Biochemist: Our target is FliW, a flagellar assembly protein from Bacillaceae. What is the site like for this 75-residue minibinder?

Target sequence: MLIQSKYFGEITIEDKDIIHFSSGIPGFPEEKQFVILPIENSVFFIMQSVNNEHVAFVIVEPFIFFPQYEFDLPEVERVKLTIEKEEDVAVFVILTIGNPIENTTANLQAPVIINQNQKLGKQMILQNHDFSTKEPIYKKIASTSKGGSSC

Starting binder: MSEEEREEYFEILKQLIRLYLMEKYGGDEEKIEEYLRRFEENYRRNARAFLRRGSAEPLFKYSIEDGKVRPEPAQ

Here is the predicted structure of the unmutated complex.
């Protein structure tokens, strides 16, 4: 089927690639159908609304920039997403594009959890974690190797 | 969508890729600029082939241990 993408214009997708967000996304409760578009030769993806050209998010698997990131997935959420085995799971975070680009941040408190086999998704607001909603993905050196912290 | 808007969105994508490369290969500016040049050339030559259609596979495989989600080690 043909859809309109904010970043790529008119593109072809298959119905089987549509991921269903039964409650939408926080701030976008009426957007319940998304497709995840890989950007070739990069770590970034576009989470594009199927029905609204203007609703699209730049996403990344957080572990690319935050190797120690982990979170609790409560059983109630696992059941809602029909996650029966580990290979069902994919994890993304939404980026806020900075200007300059070095100020780009990730919302580590609200990961997007996807059952890639059942094509179900949810942006889950973490309860028992104190992650940043605006964590920089690029850690520029605050000083030229001195005057800052020793690490 | 206008041609100007499409170029603006492409520049955003290119800058995001640059940011990743700076994090990954910081200090090797020649390597970063060569990668970006090839990326732009591929985009302009064949914009429709630039985007994989219909399928996105995550870069990581995941495990769930004691209710915690983690990526599996590479390889």

Structural biologist: The site spans loops, strands and short helices, mixing hydrophobic side chains with acidic ones. All the structures and effects we discuss come from computational assessment of the interface, not from experiment.

Biochemist: Each round changes the best binder so far, the incumbent. What does G67W do to the starting design?

Structural biologist: It is predicted to be damaging, so the start remains the incumbent. Binder loop residue G67 shares a backbone hydrogen bond with target L73, whereas the variant cannot be placed reliably. Tryptophan may be too bulky there, or the turn may need glycine's flexibility.

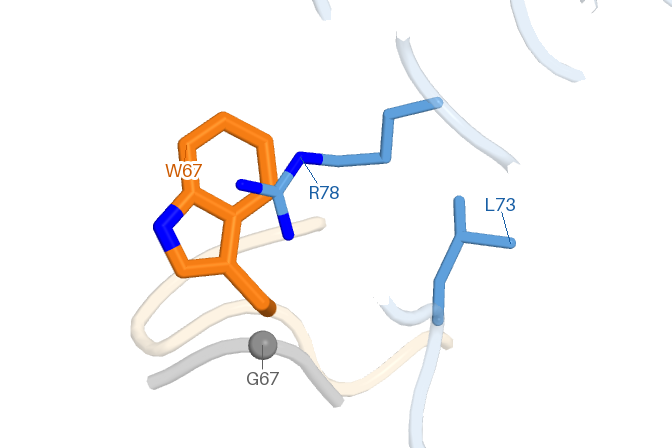
G67W near target L73 and R78, with the old residue gray, the new one orange and target residues blue. Here and below, any dashes link polar atoms that lie close in one sampled model; the text goes by what most predictions agree on, which may be fewer bonds.

Biochemist: What about R6L/E23N, in the first helix?

Structural biologist: The pair is predicted to be tolerated, without gain, and is not kept. Both original residues only graze FliW. L6 now rests against target F8 and G9, and N23 hydrogen-bonds to the backbone of target I137. Binder F50 and L51 lose some packing, perhaps offsetting that.

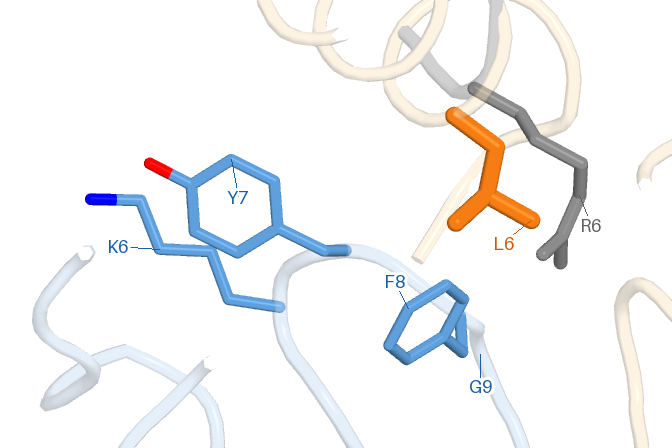
R6L beside target K6, Y7, F8 and G9.

Biochemist: And F60L/I64K/V69T, in the strands?

Structural biologist: This set is predicted to be damaging and is dropped. In the incumbent, F60 meets target E61, F63 and I64, binder I64 meets target E86, and V69 meets target F71 and L73. The variant has no dependable placement, so lost hydrophobic packing is only a guess.

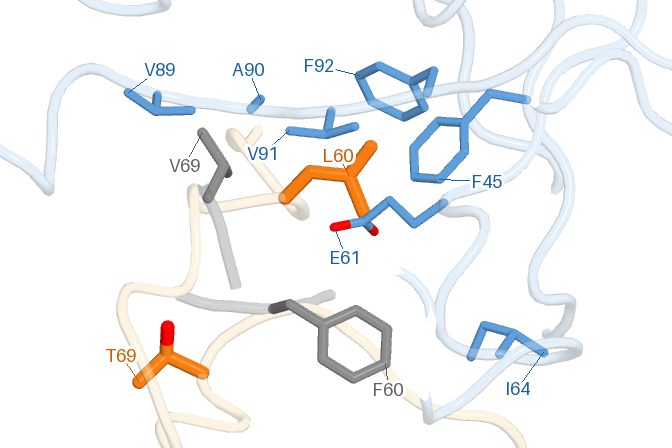
F60L and V69T overlaid on the earlier pose, near target E61, I64 and V89.

Biochemist: How does Y9N/P71A fare?

Structural biologist: It is predicted to be advantageous and becomes the incumbent. In the first helix, N9 keeps tyrosine's contacts with target K6 and Y7 and adds a hydrogen bond to the K6 backbone. In the second strand, A71 touches target F63 as proline did. Binder F50 and R52 also gain backbone hydrogen bonds to target E40 and P38. Neither change can be credited alone.

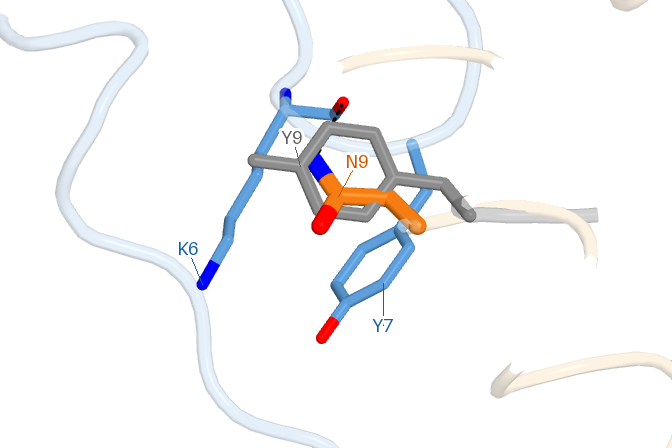
Y9N with target K6 and Y7.

Biochemist: What comes of A56Y/Y62K?

Structural biologist: The prediction is neutral, so the incumbent stays. Loop residue A56 only brushes target P38, while Y56 reaches target I36, F45, A90 and F92. Strand residue K62 forms a salt bridge with target E61 but gives up tyrosine's packing on target V89, A90 and V91. The effects may cancel.

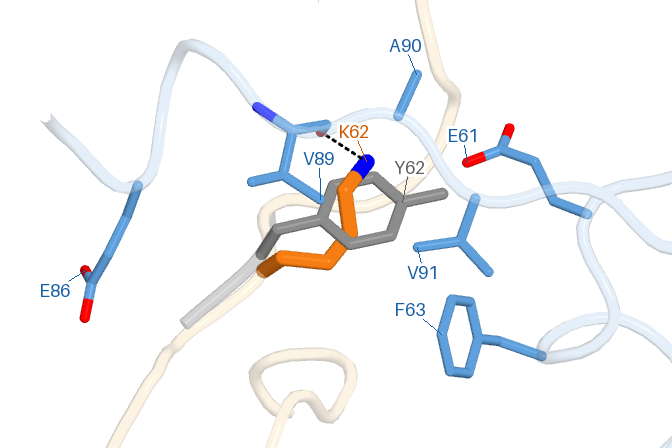
Y62K among target E61, F63, V89, A90 and V91.

Biochemist: And F60Y?

Structural biologist: It is predicted to be tolerated but no better, and is left behind. Either ring lies against target E61, F63 and I64. The hydroxyl adds a hydrogen bond to the target I64 backbone, which may merely repay the cost of shedding water.

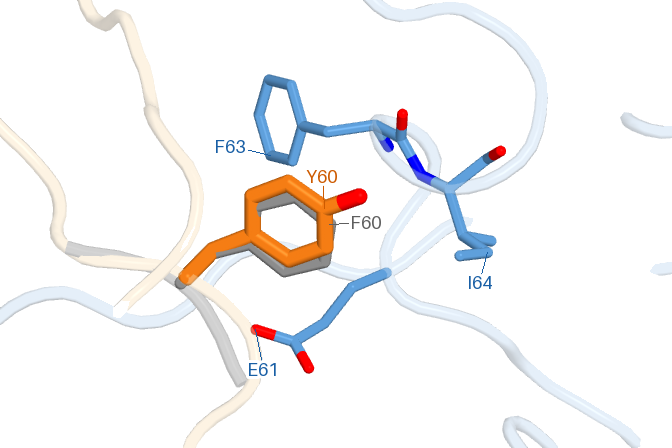
F60Y beside target E61, F63 and I64.

Biochemist: What happens with L16D?

Structural biologist: It is predicted to be severely damaging and is discarded. From the first helix, L16 nestles against target F44 and V58, while the aspartate variant finds no convincing pose. Burying a charge in that hydrophobic patch is the likely problem.

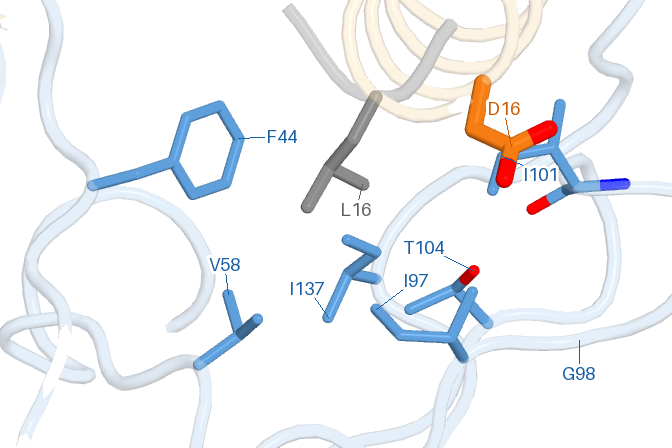
L16D overlaid on the earlier pose, near target F44, V58 and I97.

Biochemist: And E23M, further along that helix?

Structural biologist: This change is predicted to be advantageous and is carried forward. Glutamate has no lasting contact, but methionine reaches target F65 and I141. A long nonpolar side chain seems to suit this patch, where asparagine, paired with R6L, brings no gain.

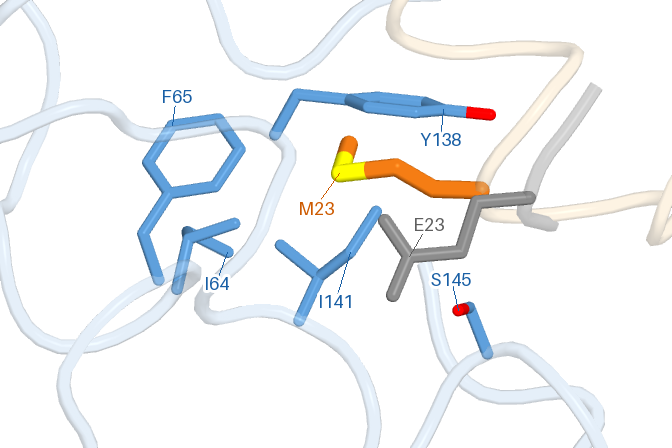
E23M near target F65, Y138 and I141.

Biochemist: What does A47P do?

Structural biologist: Proline is predicted to be advantageous, giving a new incumbent. Alanine scarcely reaches target F8, whereas P47 sits against its ring and may also stiffen the binder's loop. Contacts along the first helix shift too, so the benefit need not be entirely local.

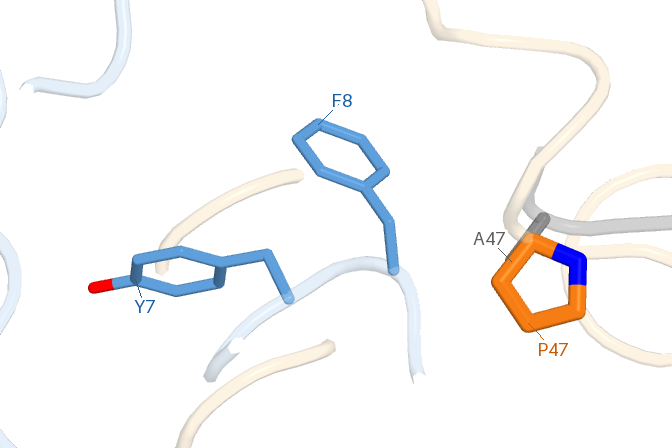
A47P with target Y7 and F8.

Biochemist: How about V69I?

Structural biologist: It is predicted to be tolerated, with no advantage, so valine stays. Both residues touch target F71 and L73 and pair with the F71 backbone. The extra carbon finds no new partner.

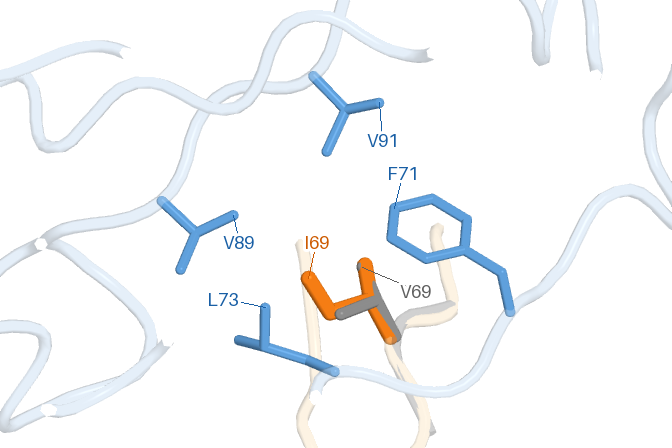
V69I beside target F71 and L73.

Biochemist: And Y20V/K68D?

Structural biologist: Together they are predicted to be neutral and are not adopted. Helix residue V20 retains target S42 and F44 but loses N41 and V43. In the second strand, D68 replaces a salt bridge to target D72 with a like-charge pairing. The contacts do not explain why this costs so little.

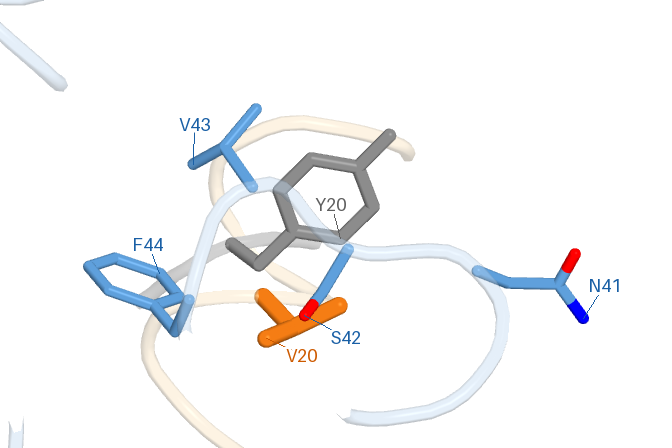
Y20V along target N41, S42, V43 and F44.

Biochemist: What does I64K do by itself?

Structural biologist: Alone it is predicted to be damaging, so isoleucine remains. Lysine preserves the backbone hydrogen bond to target E86 but loses the packing there and approaches the positive target R78. Either could hurt, and this change may account for part of the earlier loss with F60L/I64K/V69T.

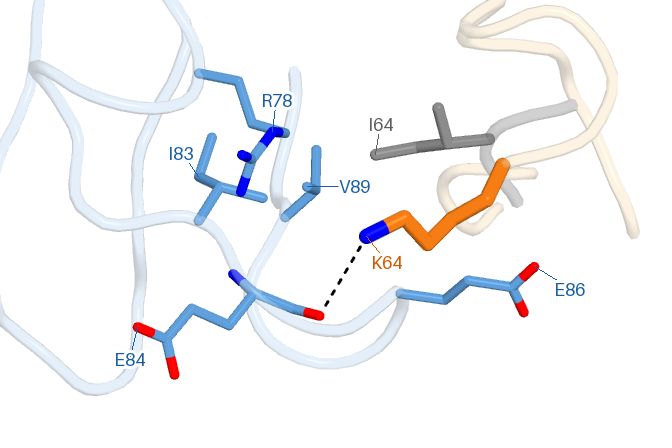
I64K near target R78 and E86.

Biochemist: What about N9Y/L16G?

Structural biologist: That pair is predicted to be severely damaging and is rejected. Y9 forfeits the hydrogen bond to target K6, and G16 abandons leucine's packing on target I39, F44 and V58. Given L16D, I suspect the missing leucine, and glycine also weakens helices, but this round does not separate the changes.

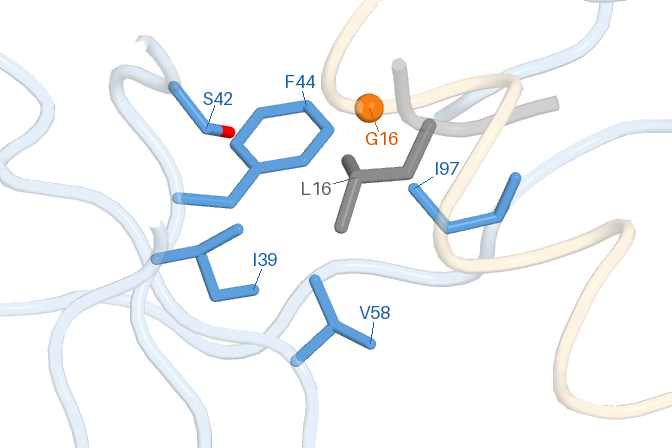
L16G with target I39, S42, F44 and V58.

Biochemist: And F50V/R52K/E65K?

Structural biologist: The trio is predicted to be advantageous and takes over as incumbent. In the loop, V50 adds contact with target F8 while keeping the backbone hydrogen bond to target E40. K52 holds target P38 as arginine did, though it no longer touches E40. Strand position 65 has no steady contact either way. Which change helps is unresolved.

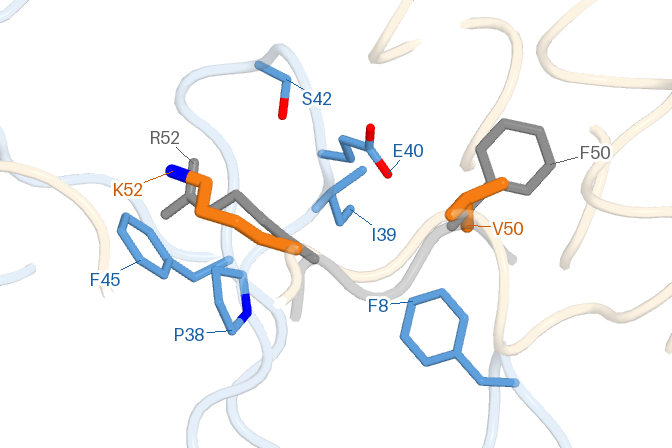
R52K and F50V near target F8, P38 and E40.

Biochemist: How does L51H/K52L/K68E turn out?

Structural biologist: It is predicted to be strongly damaging, and the incumbent stands. H51 keeps leucine's partners and hydrogen-bonds to the target P38 backbone, but L52 loses lysine's backbone bond and packing there. E68 trades its salt bridge for a place near the acidic target E70 and D72. Since K68D is tolerated alongside Y20V, the loop changes seem likelier causes.

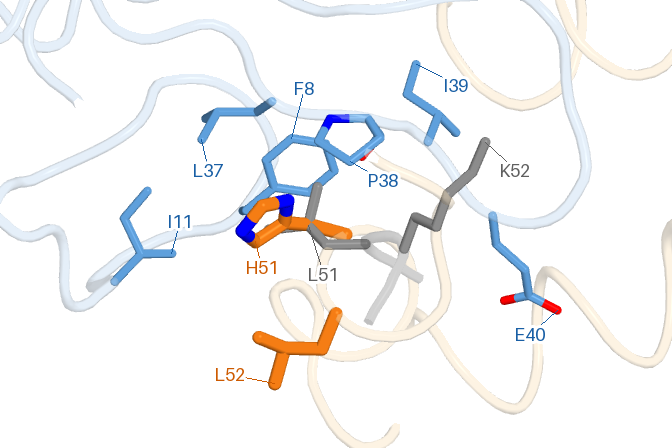
L51H and K52L near target F8, L37 and P38.

Biochemist: And M23P/V50T?

Structural biologist: These are predicted to be severely damaging, and neither is kept. P23 loses methionine's contacts with target F65, Y138 and I141 and may distort the helix. The more polar T50 keeps the backbone bond to target E40 but lets go of F8. Either loss could matter.

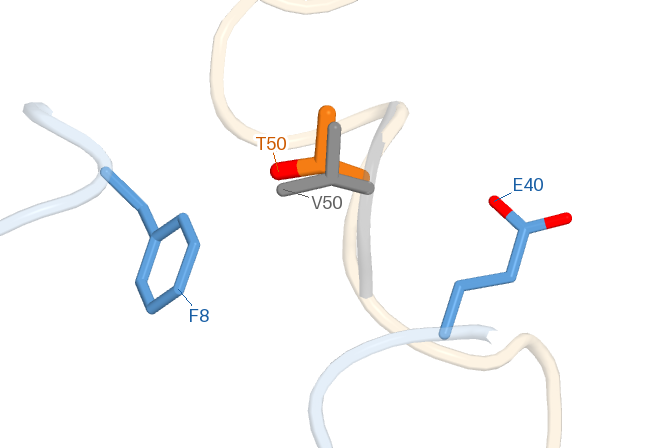
V50T with target F8 and E40.

Biochemist: What about L13F/Y25F/G67A?

Structural biologist: The combination is predicted to be strongly damaging and is set aside. F13 keeps target Y7 and F8 and adds I39, position 25 still lacks a steady contact, and A67 retains the backbone bond to target L73. Binder N9 loses its bond to target K6, possibly through crowding by F13, but the contacts hardly explain so large a drop.

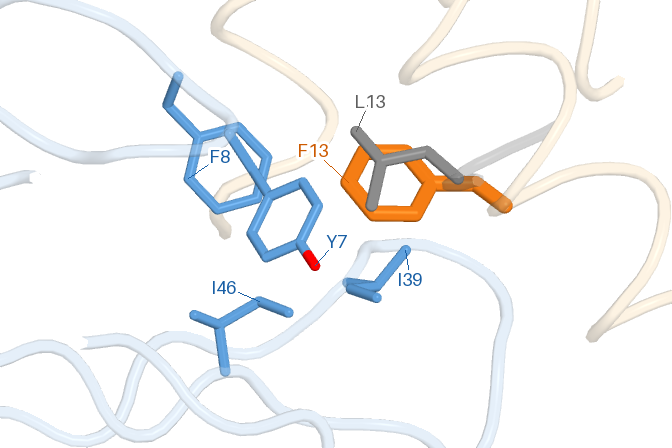
L13F among target Y7, F8, I39 and I46.

Biochemist: Which design comes out best overall?

Structural biologist: The one carrying Y9N/E23M/A47P/F50V/R52K/E65K/P71A. It is predicted to be far better than the start, with a confidently modelled interface.

Final binder: MSEEEREENFEILKQLIRLYLMMKYGGDEEKIEEYLRRFEENYRRNPRAVLKRGSAEPLFKYSIKDGKVRAEPAQ

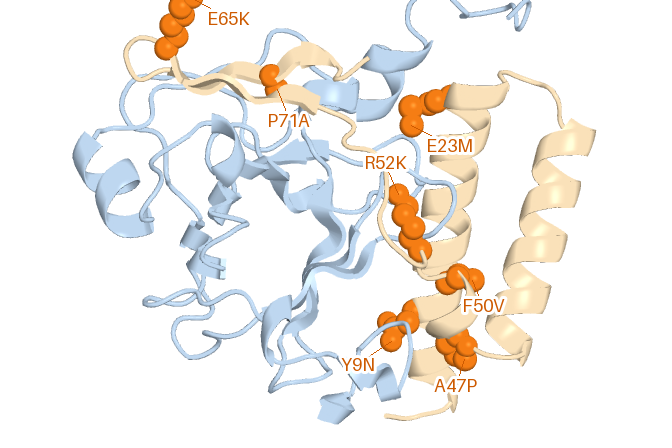
The final complex, with FliW pale blue, the binder pale orange and side chains that differ from the start as orange spheres.

Biochemist: So what does FliW want from a binder?

Structural biologist: The predictions favor a helix with nonpolar anchors: L16 against target F44, V58 and I97, and M23 against target F65, Y138 and I141. Around target Y7 and F8, they favor binder P47 and, on evidence from combined changes, a hydrogen-bonding N9 with aliphatic L13 and V50.

They also favor keeping backbone hydrogen bonds from binder positions 50 and 52 to target E40 and P38. In the binder's strands and turn, the preferred pattern is an aromatic ring at 60, isoleucine at 64, glycine at 67 and valine or isoleucine at 69.

The predictions argue against aspartate at 16, lysine at 64 and tryptophan at 67, and less directly against glycine at 16 or proline at 23. An extra hydrogen bond or salt bridge does not by itself ensure better predicted binding, particularly when hydrophobic packing is given up for it.